The starting design, a 91-residue minibinder, laid its first helix across the target, an NADH:ubiquinone oxidoreductase intermediate-associated protein 30 domain-containing protein from Ignavibacteriota. All structures and binding outcomes here were computed, not measured.

Target sequence: MILFFSVFYVMVLNLWSQTDDKLLLNAAVMQSSDAWRIVNDGVMGGLSNSAFELNKAENIVFSGTISLKNNGGFVSLRSPIKNYNLKNYSGFVISIKGDGEKCSISMKETSYFTGLFYTSSFRTEKNKWLTIKIPFENFSLYSYGNEKDSNPNIPLDNIKEISFLLGDKQEGSFKVEIEYIKLY

Starting design: SSDENLIDIDLDQQADQFYQDLALALLQGLADAGVPGPSVRIEEVILDEEENRLRIRGKVRKGDTERPARFIMRLDPDIDEPATFDIEFLD

In silico complex, binder last:
Amino acid sequence: MILFFSVFYVMVLNLWSQTDDKLLLNAAVMQSSDAWRIVNDGVMGGLSNSAFELNKAENIVFSGTISLKNNGGFVSLRSPIKNYNLKNYSGFVISIKGDGEKCSISMKETSYFTGLFYTSSFRTEKNKWLTIKIPFENFSLYSYGNEKDSNPNIPLDNIKEISFLLGDKQEGSFKVEIEYIKLY
Amino acid sequence: SSDENLIDIDLDQQADQFYQDLALALLQGLADAGVPGPSVRIEEVILDEEENRLRIRGKVRKGDTERPARFIMRLDPDIDEPATFDIEFLD
Repeated sequence: MILFFSVFYVMVLNLWSQTDDKLLLNAAVMQSSDAWRIVNDGVMGGLSNSAFELNKAENIVFSGTISLKNNGGFVSLRSPIKNYNLKNYSGFVISIKGDGEKCSISMKETSYFTGLFYTSSFRTEKNKWLTIKIPFENFSLYSYGNEKDSNPNIPLDNIKEISFLLGDKQEGSFKVEIEYIKLY
Repeated sequence: SSDENLIDIDLDQQADQFYQDLALALLQGLADAGVPGPSVRIEEVILDEEENRLRIRGKVRKGDTERPARFIMRLDPDIDEPATFDIEFLD
């Protein structure tokens, strides 16, 4: 009797510890008041287009065409502007299927333009679901578009925007499926 | 300030996010000045480190036309405050 309660108690503690991940993006988030927004290079006169839709598996399908014309070549999904306190986490974990695209995650500590952002890049693999961990220690600070610090002190208790980006001179049709972006 | 404090930001070498973020800030400044538009093409960016400001030349799109413009964006050292702008159309 007592031994059965001890085993169940340990199992409950282990299940409880598995809830430390914080959801940032998935299909339900995109249907909520916390939906991320598309920002393409059209704001700077570029000709890239993108859209999202939800498929039957309830994944985000982010797709379109990247054009390098008019100094463009950039599409993104951007989080709502709010205070993200990330200091109790180690990084981002992303469940994604793409076509070999180079992607990045970025963070900004303000909603105002300062020319500063923190970013880290990763690649998808063609038609393969990957679970990709991106530790905060892999982020570089960019200042006015140039890498300033490859190992910065990130203000993890004061992040205002998180972004998923496709760019870096990749031209043509693209399609990525995102199950989730979480903190770990 | 001297010309040595003016840094020409190379448009071909910059990360795409920098230009997108700058364009969004310029569009907000234009909207606040009563000249809303869907896009701004950035043609030149000069950082004035001594004065803590950007000098930007570009073209503001409205409908089927583009208007050449110059911007001075003054950066607040306190990151919790918006930049201030001077905007001059050159046509």

At the middle of that helix, Gln20 hydrogen-bonded to target Ser76 and Arg78, and Asp21 formed salt bridges with target Arg78 and Lys108. On one flank, binder Phe18, Leu54 and Leu75 gathered around target Phe113 and Tyr144. On the other, binder Ala23, Leu24 and Leu27 covered target Val43.

The first variant, p.Tyr19Lys, replaced a helix tyrosine that rested on target Met44. Its predicted interface was better than the starting design's, and it became the parent sequence. Lys19 kept the Met44 contact and added a hydrogen bond to the backbone of target Asn71. Lysine can pack with its stem and donate a bond from its tip, which probably outweighed the like charge of nearby target Lys169.

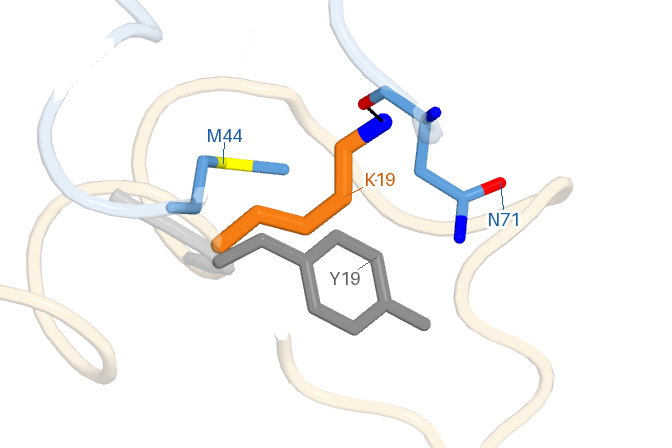
Binder p.Tyr19Lys, with the old side chain gray, the new one orange, and target Met44 and Asn71 blue. In every panel, a dashed line is a polar contact in that particular model; some don't hold up in repeat predictions, and the text doesn't count them.

In p.Gln17Trp, the helix glutamine lying against target Phe117 became tryptophan. This yielded a looser predicted binder and was dropped. Trp17 retained Phe117 and also reached target Tyr142 and Leu165, so more contact did not help. The bulky ring may have suited this partly polar surface poorly.

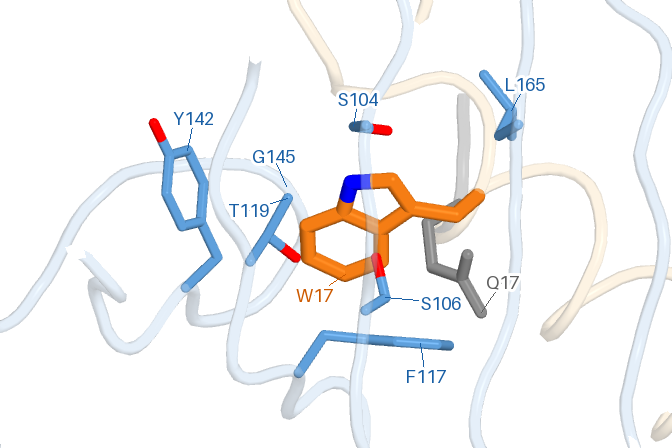
Binder p.Gln17Trp among target Ser104, Ser106, Phe117, Tyr142 and Leu165.

The replacement p.Phe18Tyr added a hydroxyl to the helix ring touching target Phe113, Tyr144 and Gly145. The variant was a weaker predicted hit than the parent sequence. Tyr18 held those partners and added target Gly115, but binder Asp16, Asp21 and Ile79 each lost some packing. The hydroxyl was perhaps awkward to accommodate in this aromatic cluster.

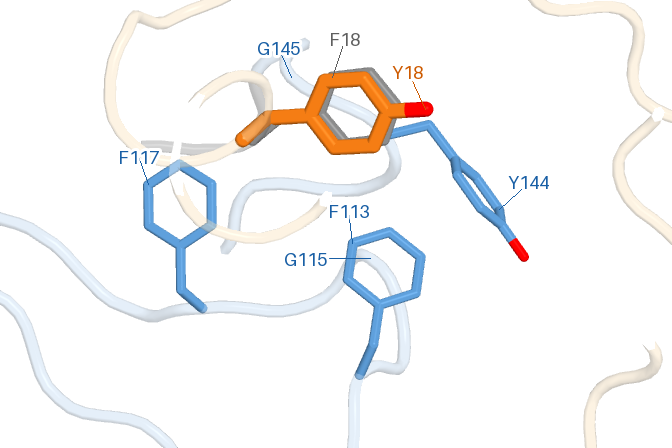
Binder p.Phe18Tyr near target Phe113, Gly115, Tyr144 and Gly145, with the old binder laid onto the new pose.

Out in a binder loop, p.Glu81Ile changed a glutamate that only grazed target Tyr112. The computed interface was about as good as that of the parent sequence, which was retained. Isoleucine came little closer, so the position was probably too peripheral to matter.

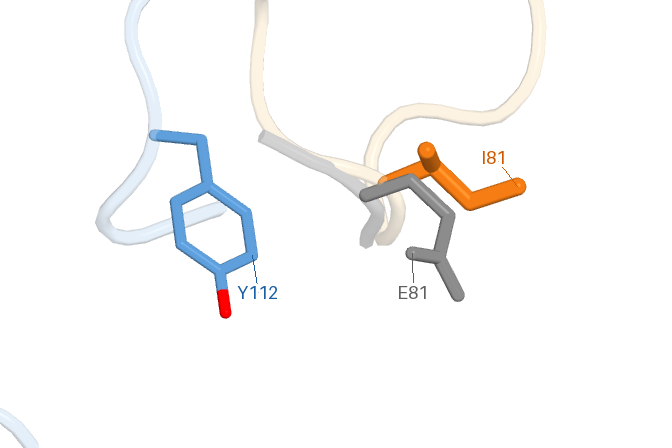
Binder p.Glu81Ile beside target Tyr112.

With p.Lys19Leu, the helix gave up the lysine that touched target Met44 and bonded to target Asn71. Binding was predicted to loosen, and lysine stayed. Leucine still met Met44 but, like the original tyrosine, made no bond to Asn71, supporting the idea that lysine's advantage lay in its tip.

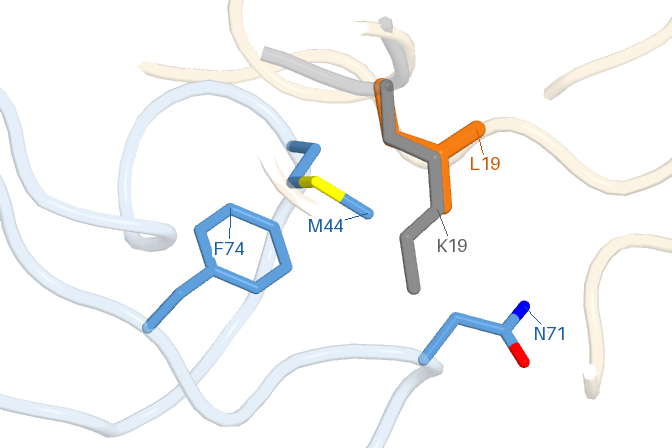
Binder p.Lys19Leu with target Met44, Asn71 and Phe74.

The variant p.Phe18Glu put a carboxylate in place of the ring against target Phe113, Tyr144 and Gly145. It was modelled as a far weaker hit than the parent sequence. Glu18 hydrogen-bonded to the backbone of target Tyr144 and Gly145 but lost Phe113. Those bonds apparently could not repay the lost aromatic packing and the cost of burying a charge.

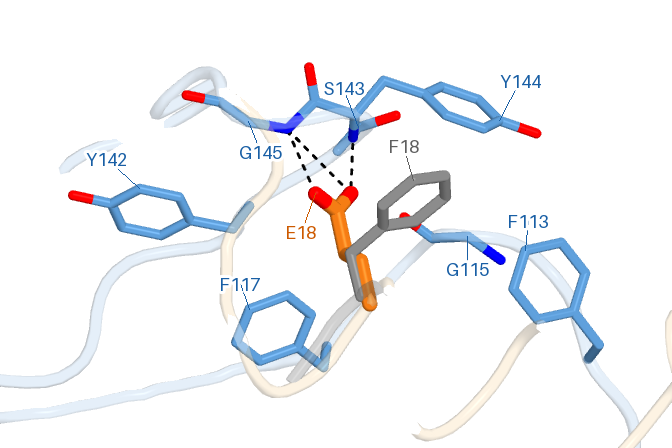
Binder p.Phe18Glu among target Phe113, Phe117, Ser143, Tyr144 and Gly145.

Farther along the helix, p.Leu27Asp replaced a leucine covering target Val43. The predicted interface was far worse than that of the parent sequence. Asp27 scarcely reached Val43, which also lost its contact with binder Ser39 and its backbone hydrogen bond to binder Val40. A short, charged side chain probably unsettled this whole hydrophobic flank.

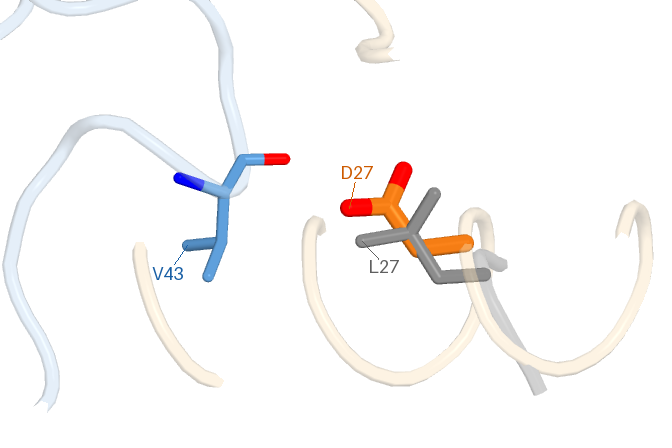
Binder p.Leu27Asp beside target Val43.

In the loop before the helix, p.Gln14Val changed a glutamine lying against target Gly145. It yielded a tighter predicted binder and joined Lys19 in the parent sequence. Val14 still touched Gly145, while binder Gln17 gained a hydrogen bond to target Ser163 and binder Ile79 let go of target Glu109 and Thr110. These contacts did not clearly explain the gain, though the branched valine may have steadied the loop.

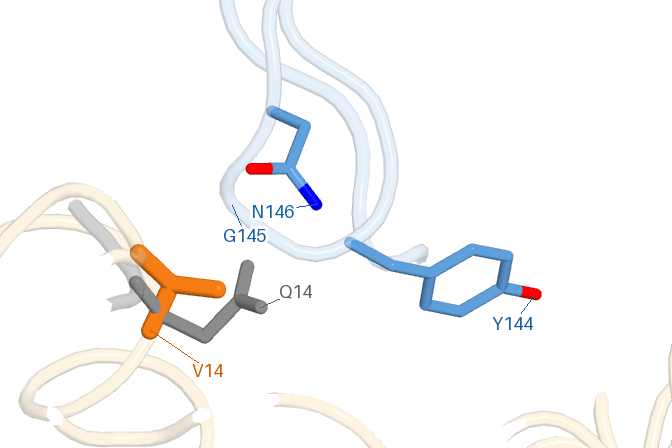
Binder p.Gln14Val with target Tyr144, Gly145 and Asn146.

On the binder's second strand, p.Leu47Val shortened a side chain resting on target Tyr144. The predicted hit was comparable to the new parent sequence, so leucine remained. Valine reached the same ring, suggesting that either aliphatic residue sufficed.

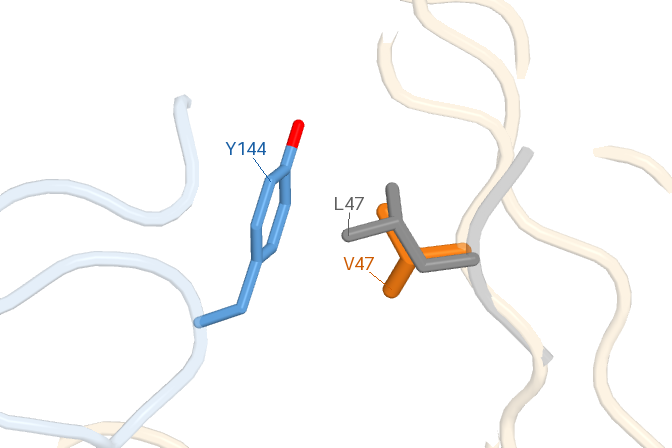
Binder p.Leu47Val beside target Tyr144.

The replacement p.Pro38Tyr altered a loop proline that brushed target Gly42 and Val43. The modelled interface was roughly level with that of the parent sequence, and proline was kept. Tyrosine only skimmed Val43, apparently finding no surface for its ring.

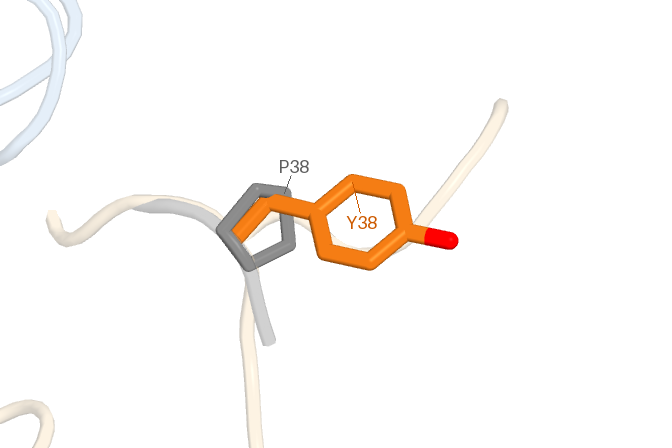
Binder p.Pro38Tyr, with no target residue close enough to be drawn.

At mid-helix, p.Gln20Met replaced the glutamine that lay against target Val39, Phe74 and Arg78 and hydrogen-bonded to target Ser76, Arg78 and the Val39 backbone. Expected binding was equivalent to that of the parent sequence, which stood. Methionine lost the bonds but extended its packing to target Ser76 and Leu165. The bonds may have been worth little more than the cost of stripping water from the amide.

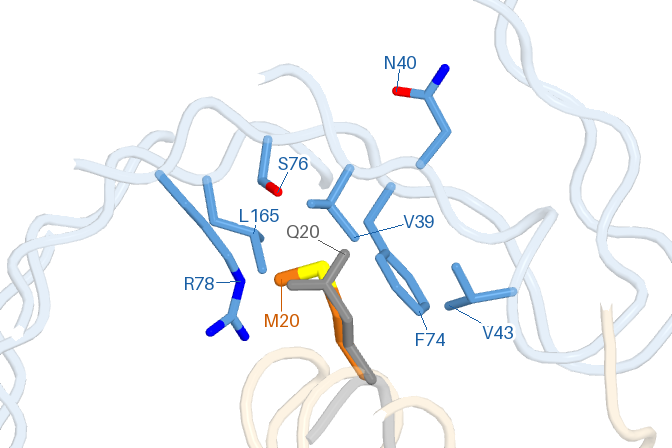
Binder p.Gln20Met among target Val39, Phe74, Ser76, Arg78 and Leu165.

In p.Gln20Leu, the same glutamine, with its mix of packing and hydrogen bonds, became leucine. This too was a comparable hit in prediction and was not carried forward. Leucine kept only the packing against target Val39, Phe74 and Arg78, so covering that patch seemed to be enough.

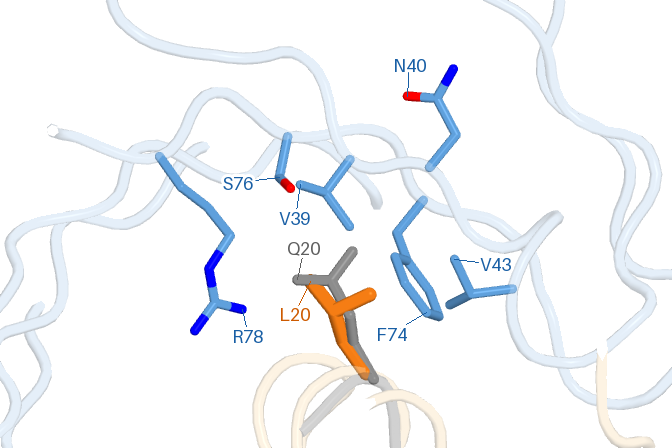
Binder p.Gln20Leu among target Val39, Phe74, Ser76 and Arg78.

The variant p.Ile42Val trimmed a second-strand residue in faint contact with target Asn71. Its computed interface about matched that of the parent sequence, which was unchanged. Valine remained at the fringe of target Met44 and Asn71, probably too distant to contribute. Binder Ile79 regained target Glu109 and Thr110 without evident benefit.

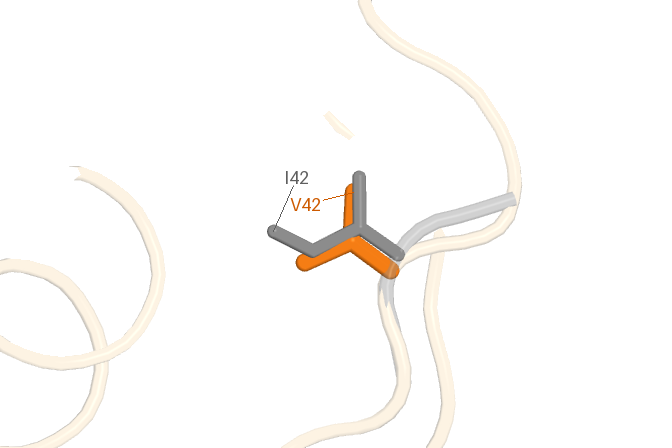
Binder p.Ile42Val, with no target residue near enough to show.

With p.Asp21Tyr, the helix exchanged the aspartate that paired with target Arg78 and Lys108 and touched target Phe113. The resulting binder was predicted to be equivalent, and aspartate stayed. Tyr21 lay against all three and target Phe117, while binder Gln17 switched hydrogen-bond partners. Ring packing plausibly made up for the lost salt bridges.

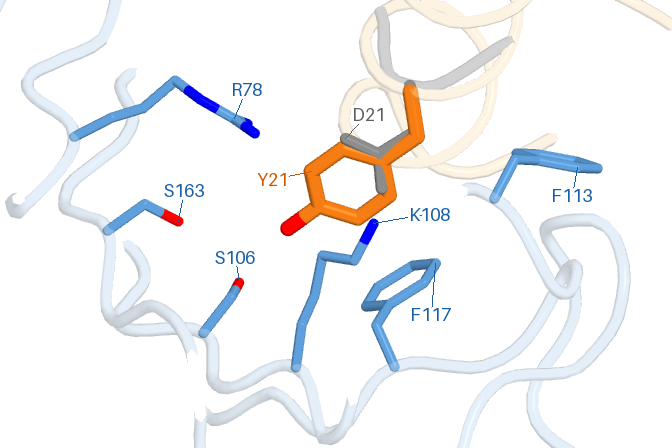
Binder p.Asp21Tyr among target Arg78, Lys108, Phe113 and Phe117.

The replacement p.Ser39Val changed a binder loop serine that leaned on target Val43. It was modelled as a hit comparable to the parent sequence and was not kept. The new valine only brushed target Gly42, Met44 and Gly45, and binder Val40 lost its backbone bond to Val43. That bond thus seemed dispensable, and its loss alone probably did not explain the result of p.Leu27Asp.

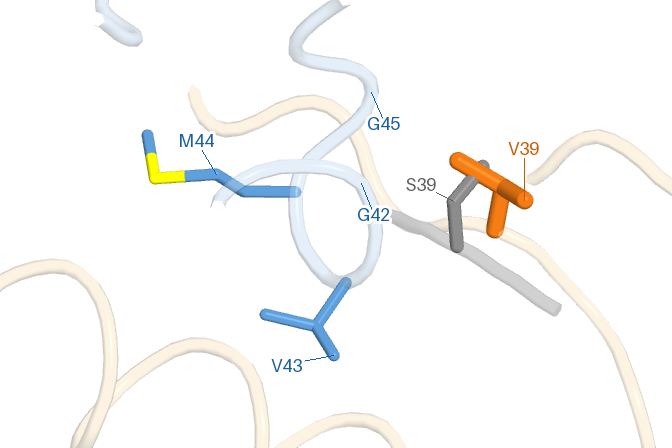
Binder p.Ser39Val with target Gly42, Val43, Met44 and Gly45.

The best design of the series was p.Gln14Val + p.Tyr19Lys. It ranked far above the starting design in predicted binding, and its interface was modelled with confidence.

Final design: SSDENLIDIDLDQVADQFKQDLALALLQGLADAGVPGPSVRIEEVILDEEENRLRIRGKVRKGDTERPARFIMRLDPDIDEPATFDIEFLD

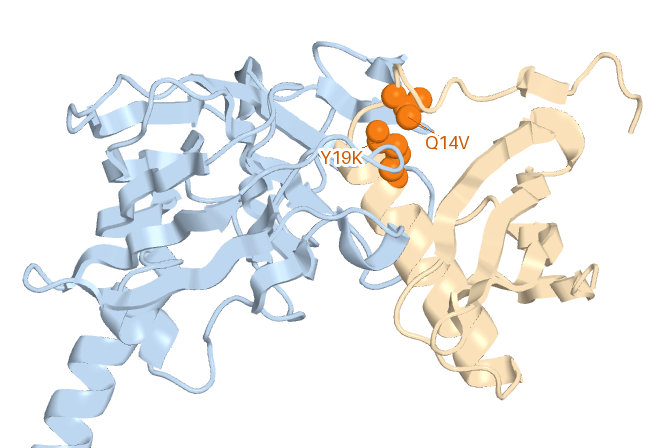
The whole final complex, with the target pale blue, the binder pale orange, and binder Val14 and Lys19 as orange spheres.

Overall, the predictions favored a helix anchored by nonpolar side chains on both flanks: binder Phe18 against target Phe113 and Tyr144, and binder Leu27 over target Val43. They preferred lysine at binder position 19, where it reached the backbone of target Asn71, and valine over glutamine at position 14. The middle was more permissive, accepting glutamine, methionine or leucine at binder position 20 and aspartate or tyrosine at 21, while the replacements tried at 38, 39, 42, 47 and 81 made little difference. What they disfavored most was an acidic residue at either anchor, and to a lesser degree a hydroxyl on binder Phe18 or tryptophan at binder position 17, even when these added contacts.